Side-chain changes in a minibinder against an Amycolatopsis DUF3558 protein

The target was a DUF3558 domain-containing protein from Amycolatopsis.

Target sequence: MAAADVLKSMDACTVLNQLLAGQGFDQGERKTTRNECVATKLDYGGLGIALDPVQNLAELQAQLPGTTGLQISGRKALMGQPSGPGSCEVGLEVDEHARAVVIASISRSDLRDQVCTAAQELATKLEPVLPRG

Starting minibinder sequence: MSKEEEKEEQKKFREKLKILFELLEKFEKGEISIEELKEELKILKSFMPSKDSFQFAILEKQVESLEKKYKKEKQ

Modelled complex:
């Protein structure tokens, strides 16, 4: 089974709710037409995951040229703040034609410097759930 | 729409997202109302490029949560 097909069978909100259990976030909500989920916590911000079975990590880097490479538990990843200092995106390689993306968005000004750490922490929790291509 | 027009629209949209984060900070400090924040969110939504933005969806949910809290405290 191709990793992209495994991503299609996953439910982004089921996954996000499991990864955020006990941390005070609301139930994840679908707000786009894709396999994506967002959850928020009052007086903090929001976290989201996108399970993309059609676009890869190289395409993400081309769309967001300010991203830098890293590894999350040995998986190739990209991280950047293309929408400014209040949000941070971490893209995780899944396959030649698939990726996962984590977005953290922190609205509290005193916590905003932690936004990329928050994205990396969620990406670290997500990584073992993703298929290996 | 050409690839350059799409890239330019995406750039403009991302610049407006940065402004929204500044407005969220002003709302947090009591410098603007929830009604003003919602109006800016509606304006930002009108500039969304070719389809749903995942980043916008997160911010939209955040503003909705703030509105819900604000209305409870007002009543």
């Amino acid at each position: 089974m191709a990793a992209a097909d495994v991503l299609k069978s996953m439910d982004a909100c089921t996954v996000l709710n499991q990864l955020l259990a006990g941390q005070g976030f609301d139930q994840g909500e679908r707000k786009t037409t894709r396999n994506e989920c967002v959850a928020t916590k009052l007086d903090y911000g929001g976290l989201g995951i996108a399970l993309d079975p059609v676009q890869n990590l190289a395409e993400l880097q081309a769309q967001l040229p300010g991203t830098t490479g890293l590894q999350i538990s040995g998986r190739k990843a990209l991280m950047g703040q293309p929408s400014g200092p209040g949000s941070c995106e971490v893209g995780l390689e899944v396959d030649e034609h698939a990726r996962a993306v984590v977005i953290a968005s922190i609205s509290r000004s005193d916590l905003r410097d932690q936004v990329c750490t928050a994205a990396q922490e969620l990406a670290t929790k997500l990584e073992p759930v993703l298929p290996r291509g | 729409m050409s690839k350059e027009e799409e890239k330019e629209e995406q750039k403009k949209f991302r610049e407006k997202l940065k402004i929204l984060f500044e407005l969220l900070e002003k709302f947090e400090k009591g410098e603007i109302s929830i009604e003003e924040l919602k109006e800016e969110l509606k304006i930002l939504k009108s500039f969304m490029p070719s389809k749903d933005s995942f980043q916008f969806a997160i911010l939209e949910k955040q503003v909705e949560s703030l509105e819900k809290k604000y209305k409870k405290e007002k009543q």

All structures and binding outcomes described here were computed predictions, not measurements.

The first trial made the mutation A57S in the starting design, which served as the initial reference. A57, in the binder's third helix, rested against target K31. Predicted affinity was essentially unchanged, and the mutation was not kept. Serine made the same contact, so its hydroxyl apparently added little.

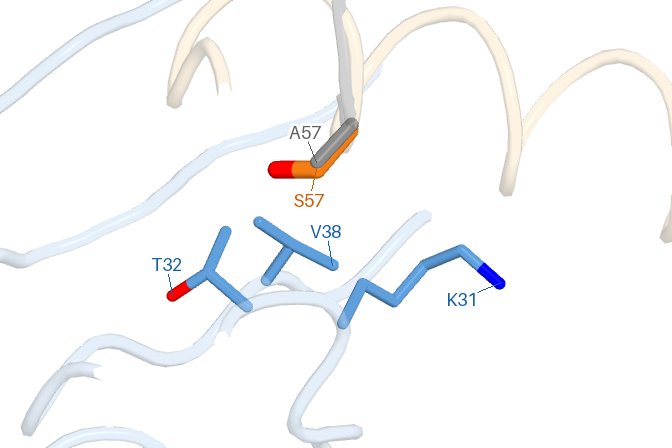
A57S beside target K31, T32 and V38, with the old side chain in gray, the new one in orange and target residues in blue. In every panel, a dashed line is a polar contact in that particular model; some don't hold up in repeat predictions, and the text doesn't count them.

The second trial combined L24I, E60P and K61E. Binder L24 touched target S107, E60 formed a salt bridge with target K31, and K61 bridged to target D26 and E29 while lying across K31 and V38 to T40. Predicted affinity was lower, and the reference stood. I24 only grazed the target, P60 lost steady contact, and E61 paired with K31 but faced the like charge of E29. Charge repulsion and a proline within a helix were both plausible causes.

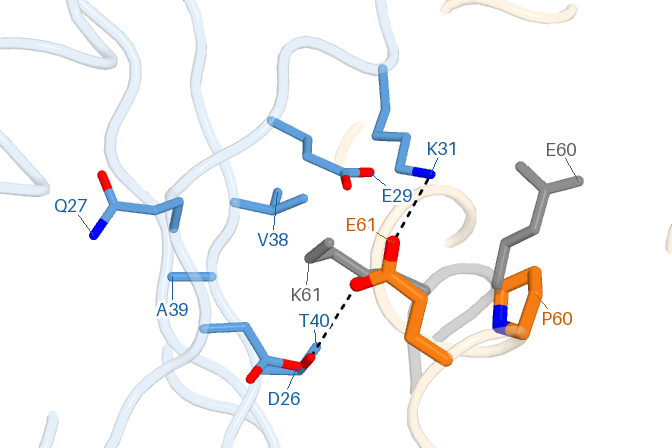
K61E and E60P near target D26, E29, K31, V38 and T40.

In the third trial, E60W alone replaced the glutamate paired with target K31. The mutation was expected neither to help nor to hurt and was set aside. Tryptophan still leaned on K31 without the salt bridge, suggesting that this charge pair was dispensable.

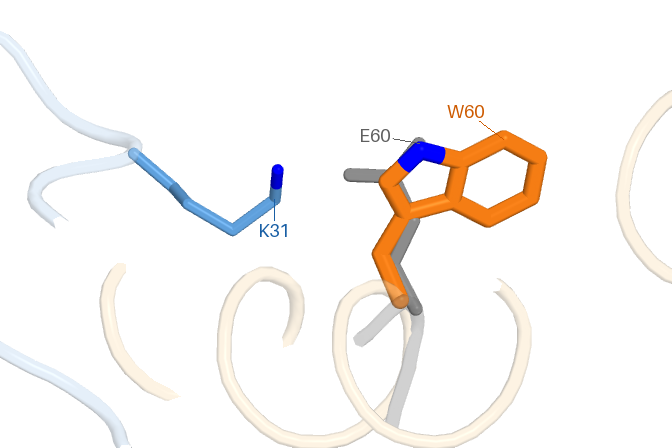
E60W beside target K31.

The fourth trial introduced E28Y, S53T and Q55L. Binder E28 hydrogen-bonded to target S109 near the like-charged D110, S53 brushed T32 and R34, and Q55 touched I103. Predicted affinity stayed about level, so none was retained. Y28 lay against target S107 and R108, T53 remained marginal, and L55 reached S87 as well as I103. New packing may have offset the lost hydrogen bonds.

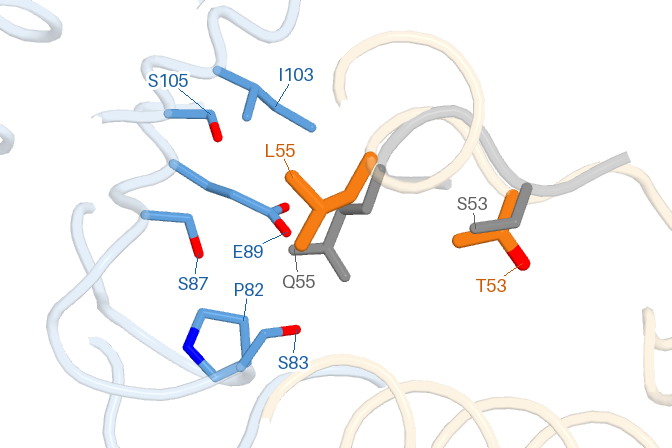
Q55L and S53T, with target S83, S87, I103 and S105.

The fifth trial tested K18R, E28M and E60A. Binder K18, in the first helix, met the target loop at S83 and G84, while E28 and E60 held their polar links to target S109 and K31. No appreciable change in affinity was predicted, and the reference remained. R18 kept the loop contacts, M28 touched target S107, and A60 had no steady partner. Neither glutamate appeared essential.

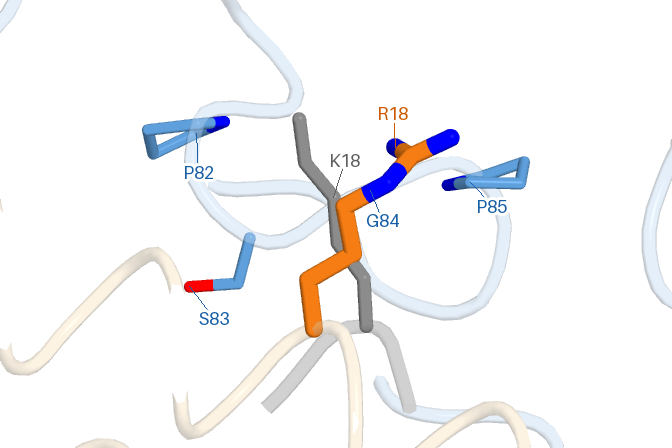
K18R beside target P82, S83, G84 and P85.

The sixth trial made the single mutation F54L near the start of the third helix. The phenylalanine lay on the target's strands, covering E36 to V38, G48 to A50 and I103. Predicted affinity was much higher, and this design became the reference. Leucine occupied a smaller patch made of target E36, G48, I49 and I103, while binder Q55 gained a hydrogen bond to target S105 and binder I58 reached L47. The rigid ring had probably been too bulky, and a smaller hydrophobic side chain may have let the helix settle better against the strands.

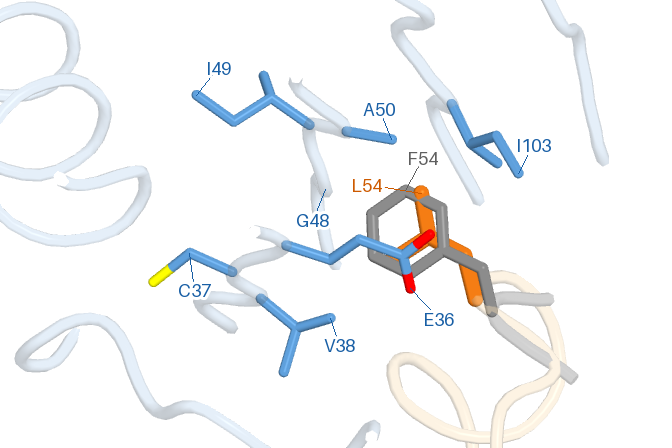
F54L among target E36, V38, G48, I49, A50 and I103.

The seventh trial applied I58L to this reference. One helical turn beyond L54, the isoleucine contacted target V38, G46 to G48 and I103. The mutation was expected to hurt and was not adopted. Leucine reached target S105 but left G48, which binder L54 also ceased to touch. With size and hydrophobicity unchanged, the different branching seemed to alter the fit in this background.

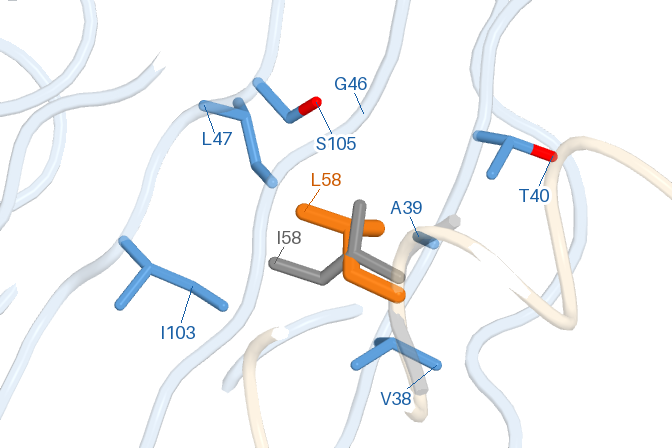
I58L with target V38, G46, L47, I103 and S105.

The eighth trial paired R14E with K61H. Binder R14 touched target P82, and K61 formed a salt bridge with E29 and a hydrogen bond to the Q27 backbone. The pair lowered predicted affinity and was discarded. E14 scarcely reached P82, while H61 hydrogen-bonded to target D26 and E29 without a salt bridge. A mostly neutral histidine may have suited this acidic patch less well, although R14E could also have been responsible.

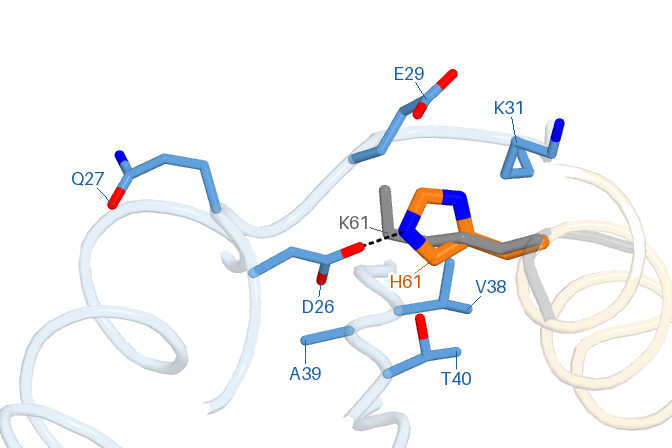
K61H near target D26, Q27, E29, K31 and T40.

E28W, D52P and E60F made up the ninth trial. Binder E28 hydrogen-bonded to target S107, and E60 paired with K31. D52, in the loop before the third helix, touched target T32, hydrogen-bonded to T33 and formed a salt bridge with R34. Predicted affinity fell, leaving the reference in place. W28 spread over target D43, S107 and R108, F60 made no steady contact, and P52 kept only a backbone hydrogen bond to R34. Since positions 28 and 60 had tolerated aromatic residues before, the proline was the likeliest, though unproven, cause.

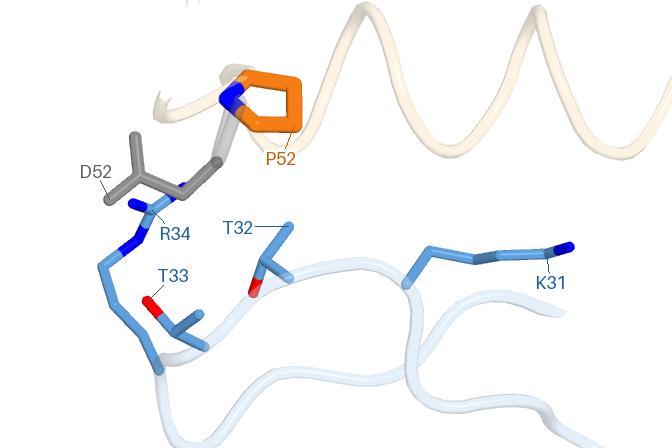
D52P beside target K31, T32, T33 and R34.

The tenth trial brought together F21K, E60D and K61Q. Binder F21 lay against target G86 and S87, while E60 and K61 paired with target K31 and E29, respectively. These mutations were expected to hurt and were dropped. K21 hydrogen-bonded to the target backbone from S83 to P85 and to S87, D60 preserved its salt bridge, and Q61 could form none. The new hydrogen bonds apparently did not make up for losing the aromatic contact, the charge at 61, or both.

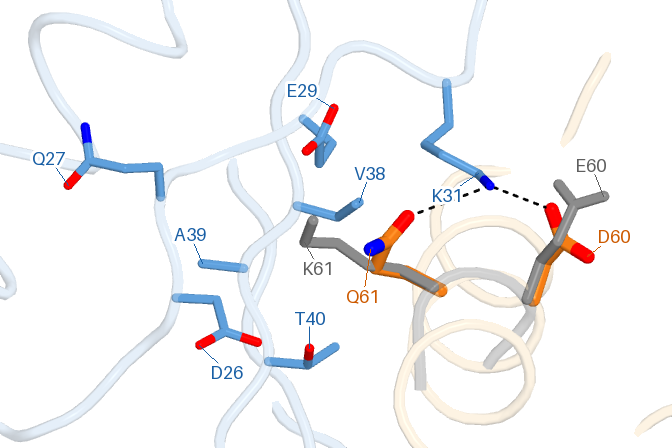
K61Q and E60D with target E29, K31, V38 and T40.

The eleventh trial combined R14K, at the binder's contact with target P82, and I58L, at its contact with V38, G46 to G48 and I103. Predicted affinity was lower, and neither was kept. K14 left P82 and only brushed target Q63, while L58 again traded G48 for S105. Because I58L alone had gone the same way, the lysine could not be assigned a cost of its own.

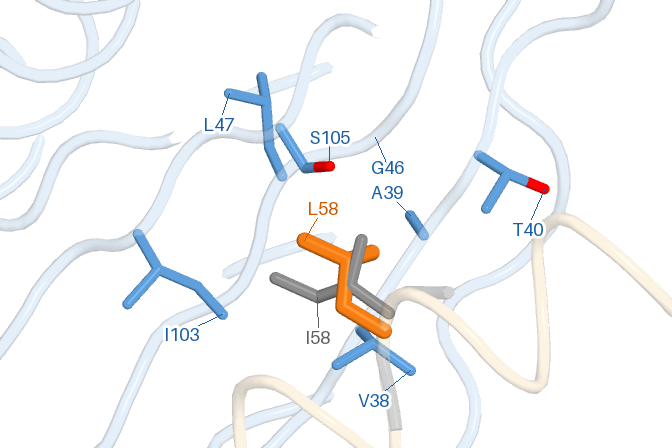
I58L among target V38, T40, G46, L47, I103 and S105.

The twelfth trial introduced K61E and L66K. Binder K61 was paired with target E29, whereas L66 only skimmed L42. A large drop in affinity was predicted, and the reference was retained. E61 again sat near E29 and bridged to target K31, which lost its salt bridge with binder E60. K66 hardly met the target. The charge reversal probably created repulsion and competition for K31, though L66K might also have disturbed the binder's own packing.

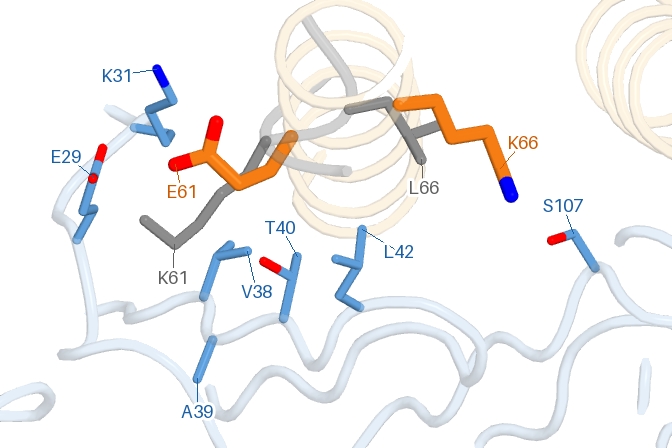
K61E and L66K, with target E29, K31, T40, L42 and S107.

In the thirteenth trial, Q62M replaced a binder glutamine that touched target G45 and hydrogen-bonded to S107. Predicted affinity hardly moved, and the mutation was not carried forward. Methionine lay along target T40, G45, G46 and S107, its wider packing perhaps balancing the lost hydrogen bond.

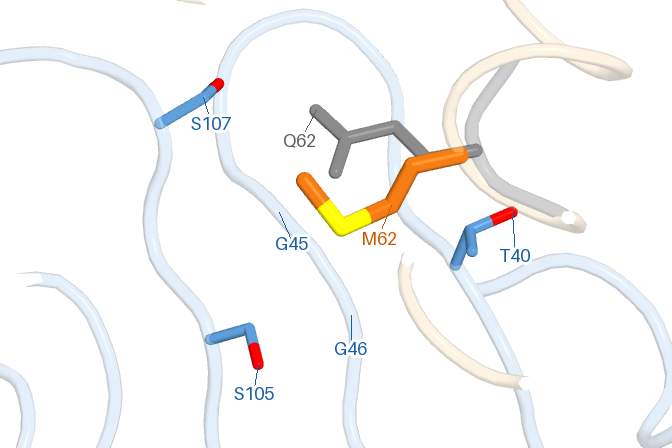
Q62M beside target T40, G45, G46, S105 and S107.

The fourteenth trial tested E25D, I58V and K61R. Binder E25 formed a salt bridge with target R112, I58 rested on the strands around V38 and I103, and K61 paired with E29. The combination was expected to hurt and was rejected. D25 kept its salt bridge and R61 bridged to both D26 and E29, but V58 touched only target V38 and G46. With the charges preserved, reduced packing by the shorter valine seemed the most likely explanation.

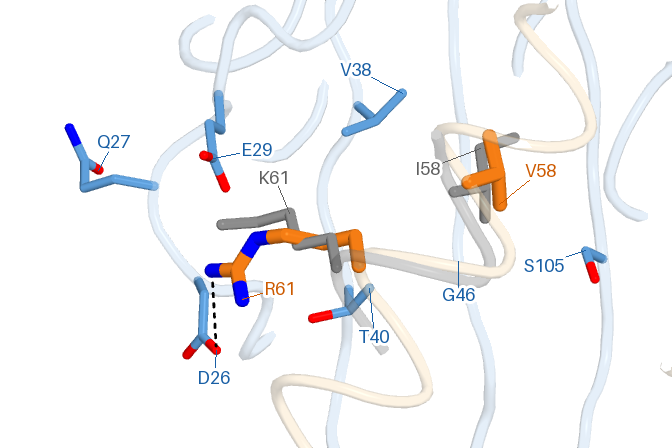
K61R and I58V with target D26, E29, V38, T40 and G46.

The fifteenth trial joined L17V to I58L. Binder L17, in the first helix, just reached target S83, and I58 contacted V38, G46 to G48 and I103. Predicted affinity was higher, and both mutations entered the reference. V17 settled against S83, binder R14 gained contacts with target Q63 and P65, and L58 touched the same residues as in its earlier trials. Only L17V distinguished this design from that of the seventh trial, so valine made the difference in the presence of L58. It may have seated the first helix better against the S83 loop, though it was never tested with I58.

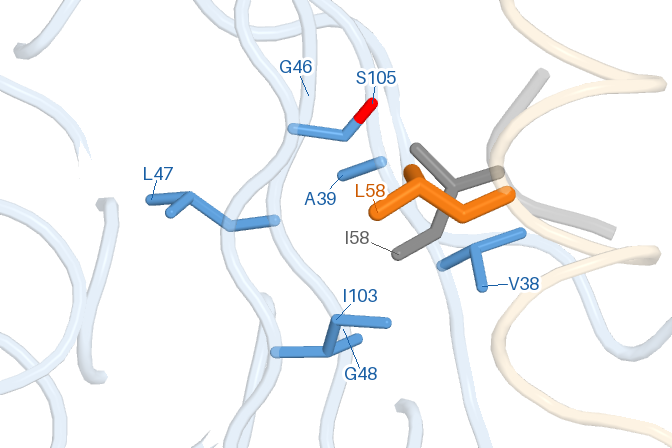
I58L near target V38, G46, L47, G48, I103 and S105.

The sixteenth trial added A57S, Q62M and S65A. In the reference, binder A57 lightly touched target K31, T32 and V38, Q62 hydrogen-bonded to S105 and S107, and S65 hydrogen-bonded to T40. The set was expected to help and gave a new reference. S57 rested on K31 and V38, M62 lay over T40, G45, S105 and S107, and A65 made only faint contact. Binder R14 also gained a salt bridge with target E89. A57S and Q62M had each been neutral in earlier backgrounds, and S65A was never tried alone, so no single mutation could be credited.

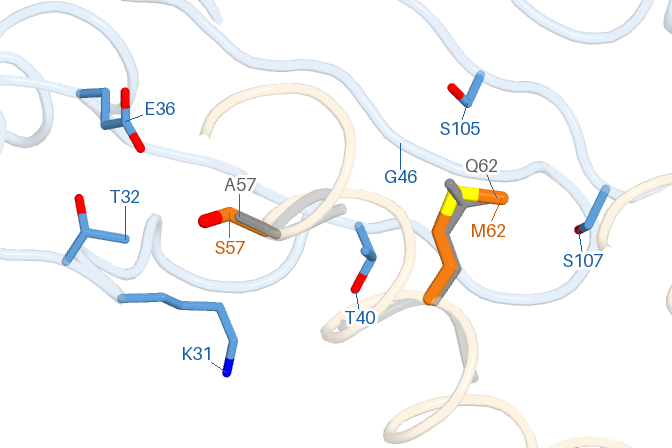
Q62M and A57S with target K31, T40, G46, S105 and S107.

The seventeenth trial made K12L, K18Q and K61A. Binder K12 had no steady target contact, K18 met S83 and G84, and K61 paired with E29 while covering V38 to T40. Predicted affinity declined, and the mutations were not kept. L12 stayed clear of the target and Q18 preserved the loop contacts, but A61 touched only target K31. Loss of the long, charged side chain at 61 was the most plausible reason.

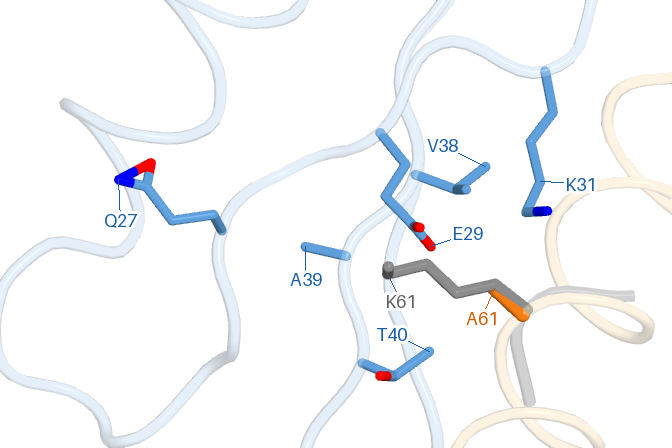
K61A near target E29, K31, V38, A39 and T40.

The best design was therefore that of the sixteenth trial, carrying L17V, F54L, A57S, I58L, Q62M and S65A. Its interface was modelled with confidence, and its predicted affinity was much higher than that of the starting design.

Final minibinder sequence: MSKEEEKEEQKKFREKVKILFELLEKFEKGEISIEELKEELKILKSFMPSKDSLQFSLLEKMVEALEKKYKKEKQ

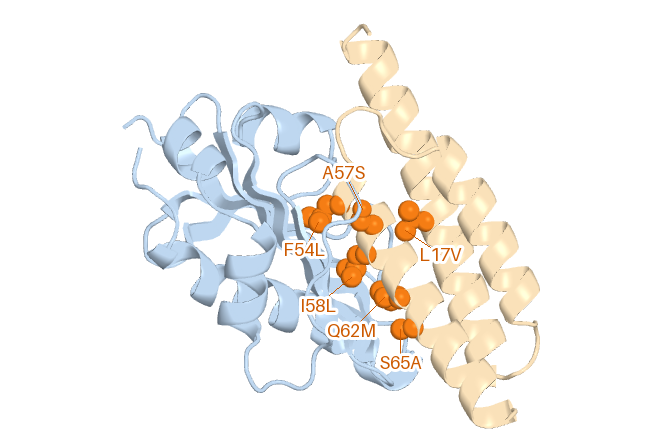
The final complex, with the target in pale blue, the binder in pale orange and the side chains that differ from the start as orange spheres.

Overall, the predictions favored a binder helix laying medium-sized hydrophobic side chains on the target strands around V38, G46 to I49 and I103. Leucine in place of phenylalanine at binder position 54 gave the clearest gain. Position 58 suited isoleucine, or leucine when accompanied by valine at 17 against target S83. Serine at 57, methionine at 62 and alanine at 65 were favored as a group. Lysine was the preferred residue at 61, facing target E29: every design that replaced it had lower predicted affinity, although each also carried other mutations.

On weaker evidence, the predictions favored keeping binder R14 near target P82 and E89, F21 against G86 and S87, and aspartate at 52. Positions 28 and 60 tolerated several quite different side chains. The changes to avoid were a negative charge at 61 above all, a return to phenylalanine at 54, and probably valine at 58 or proline at 52 or 60.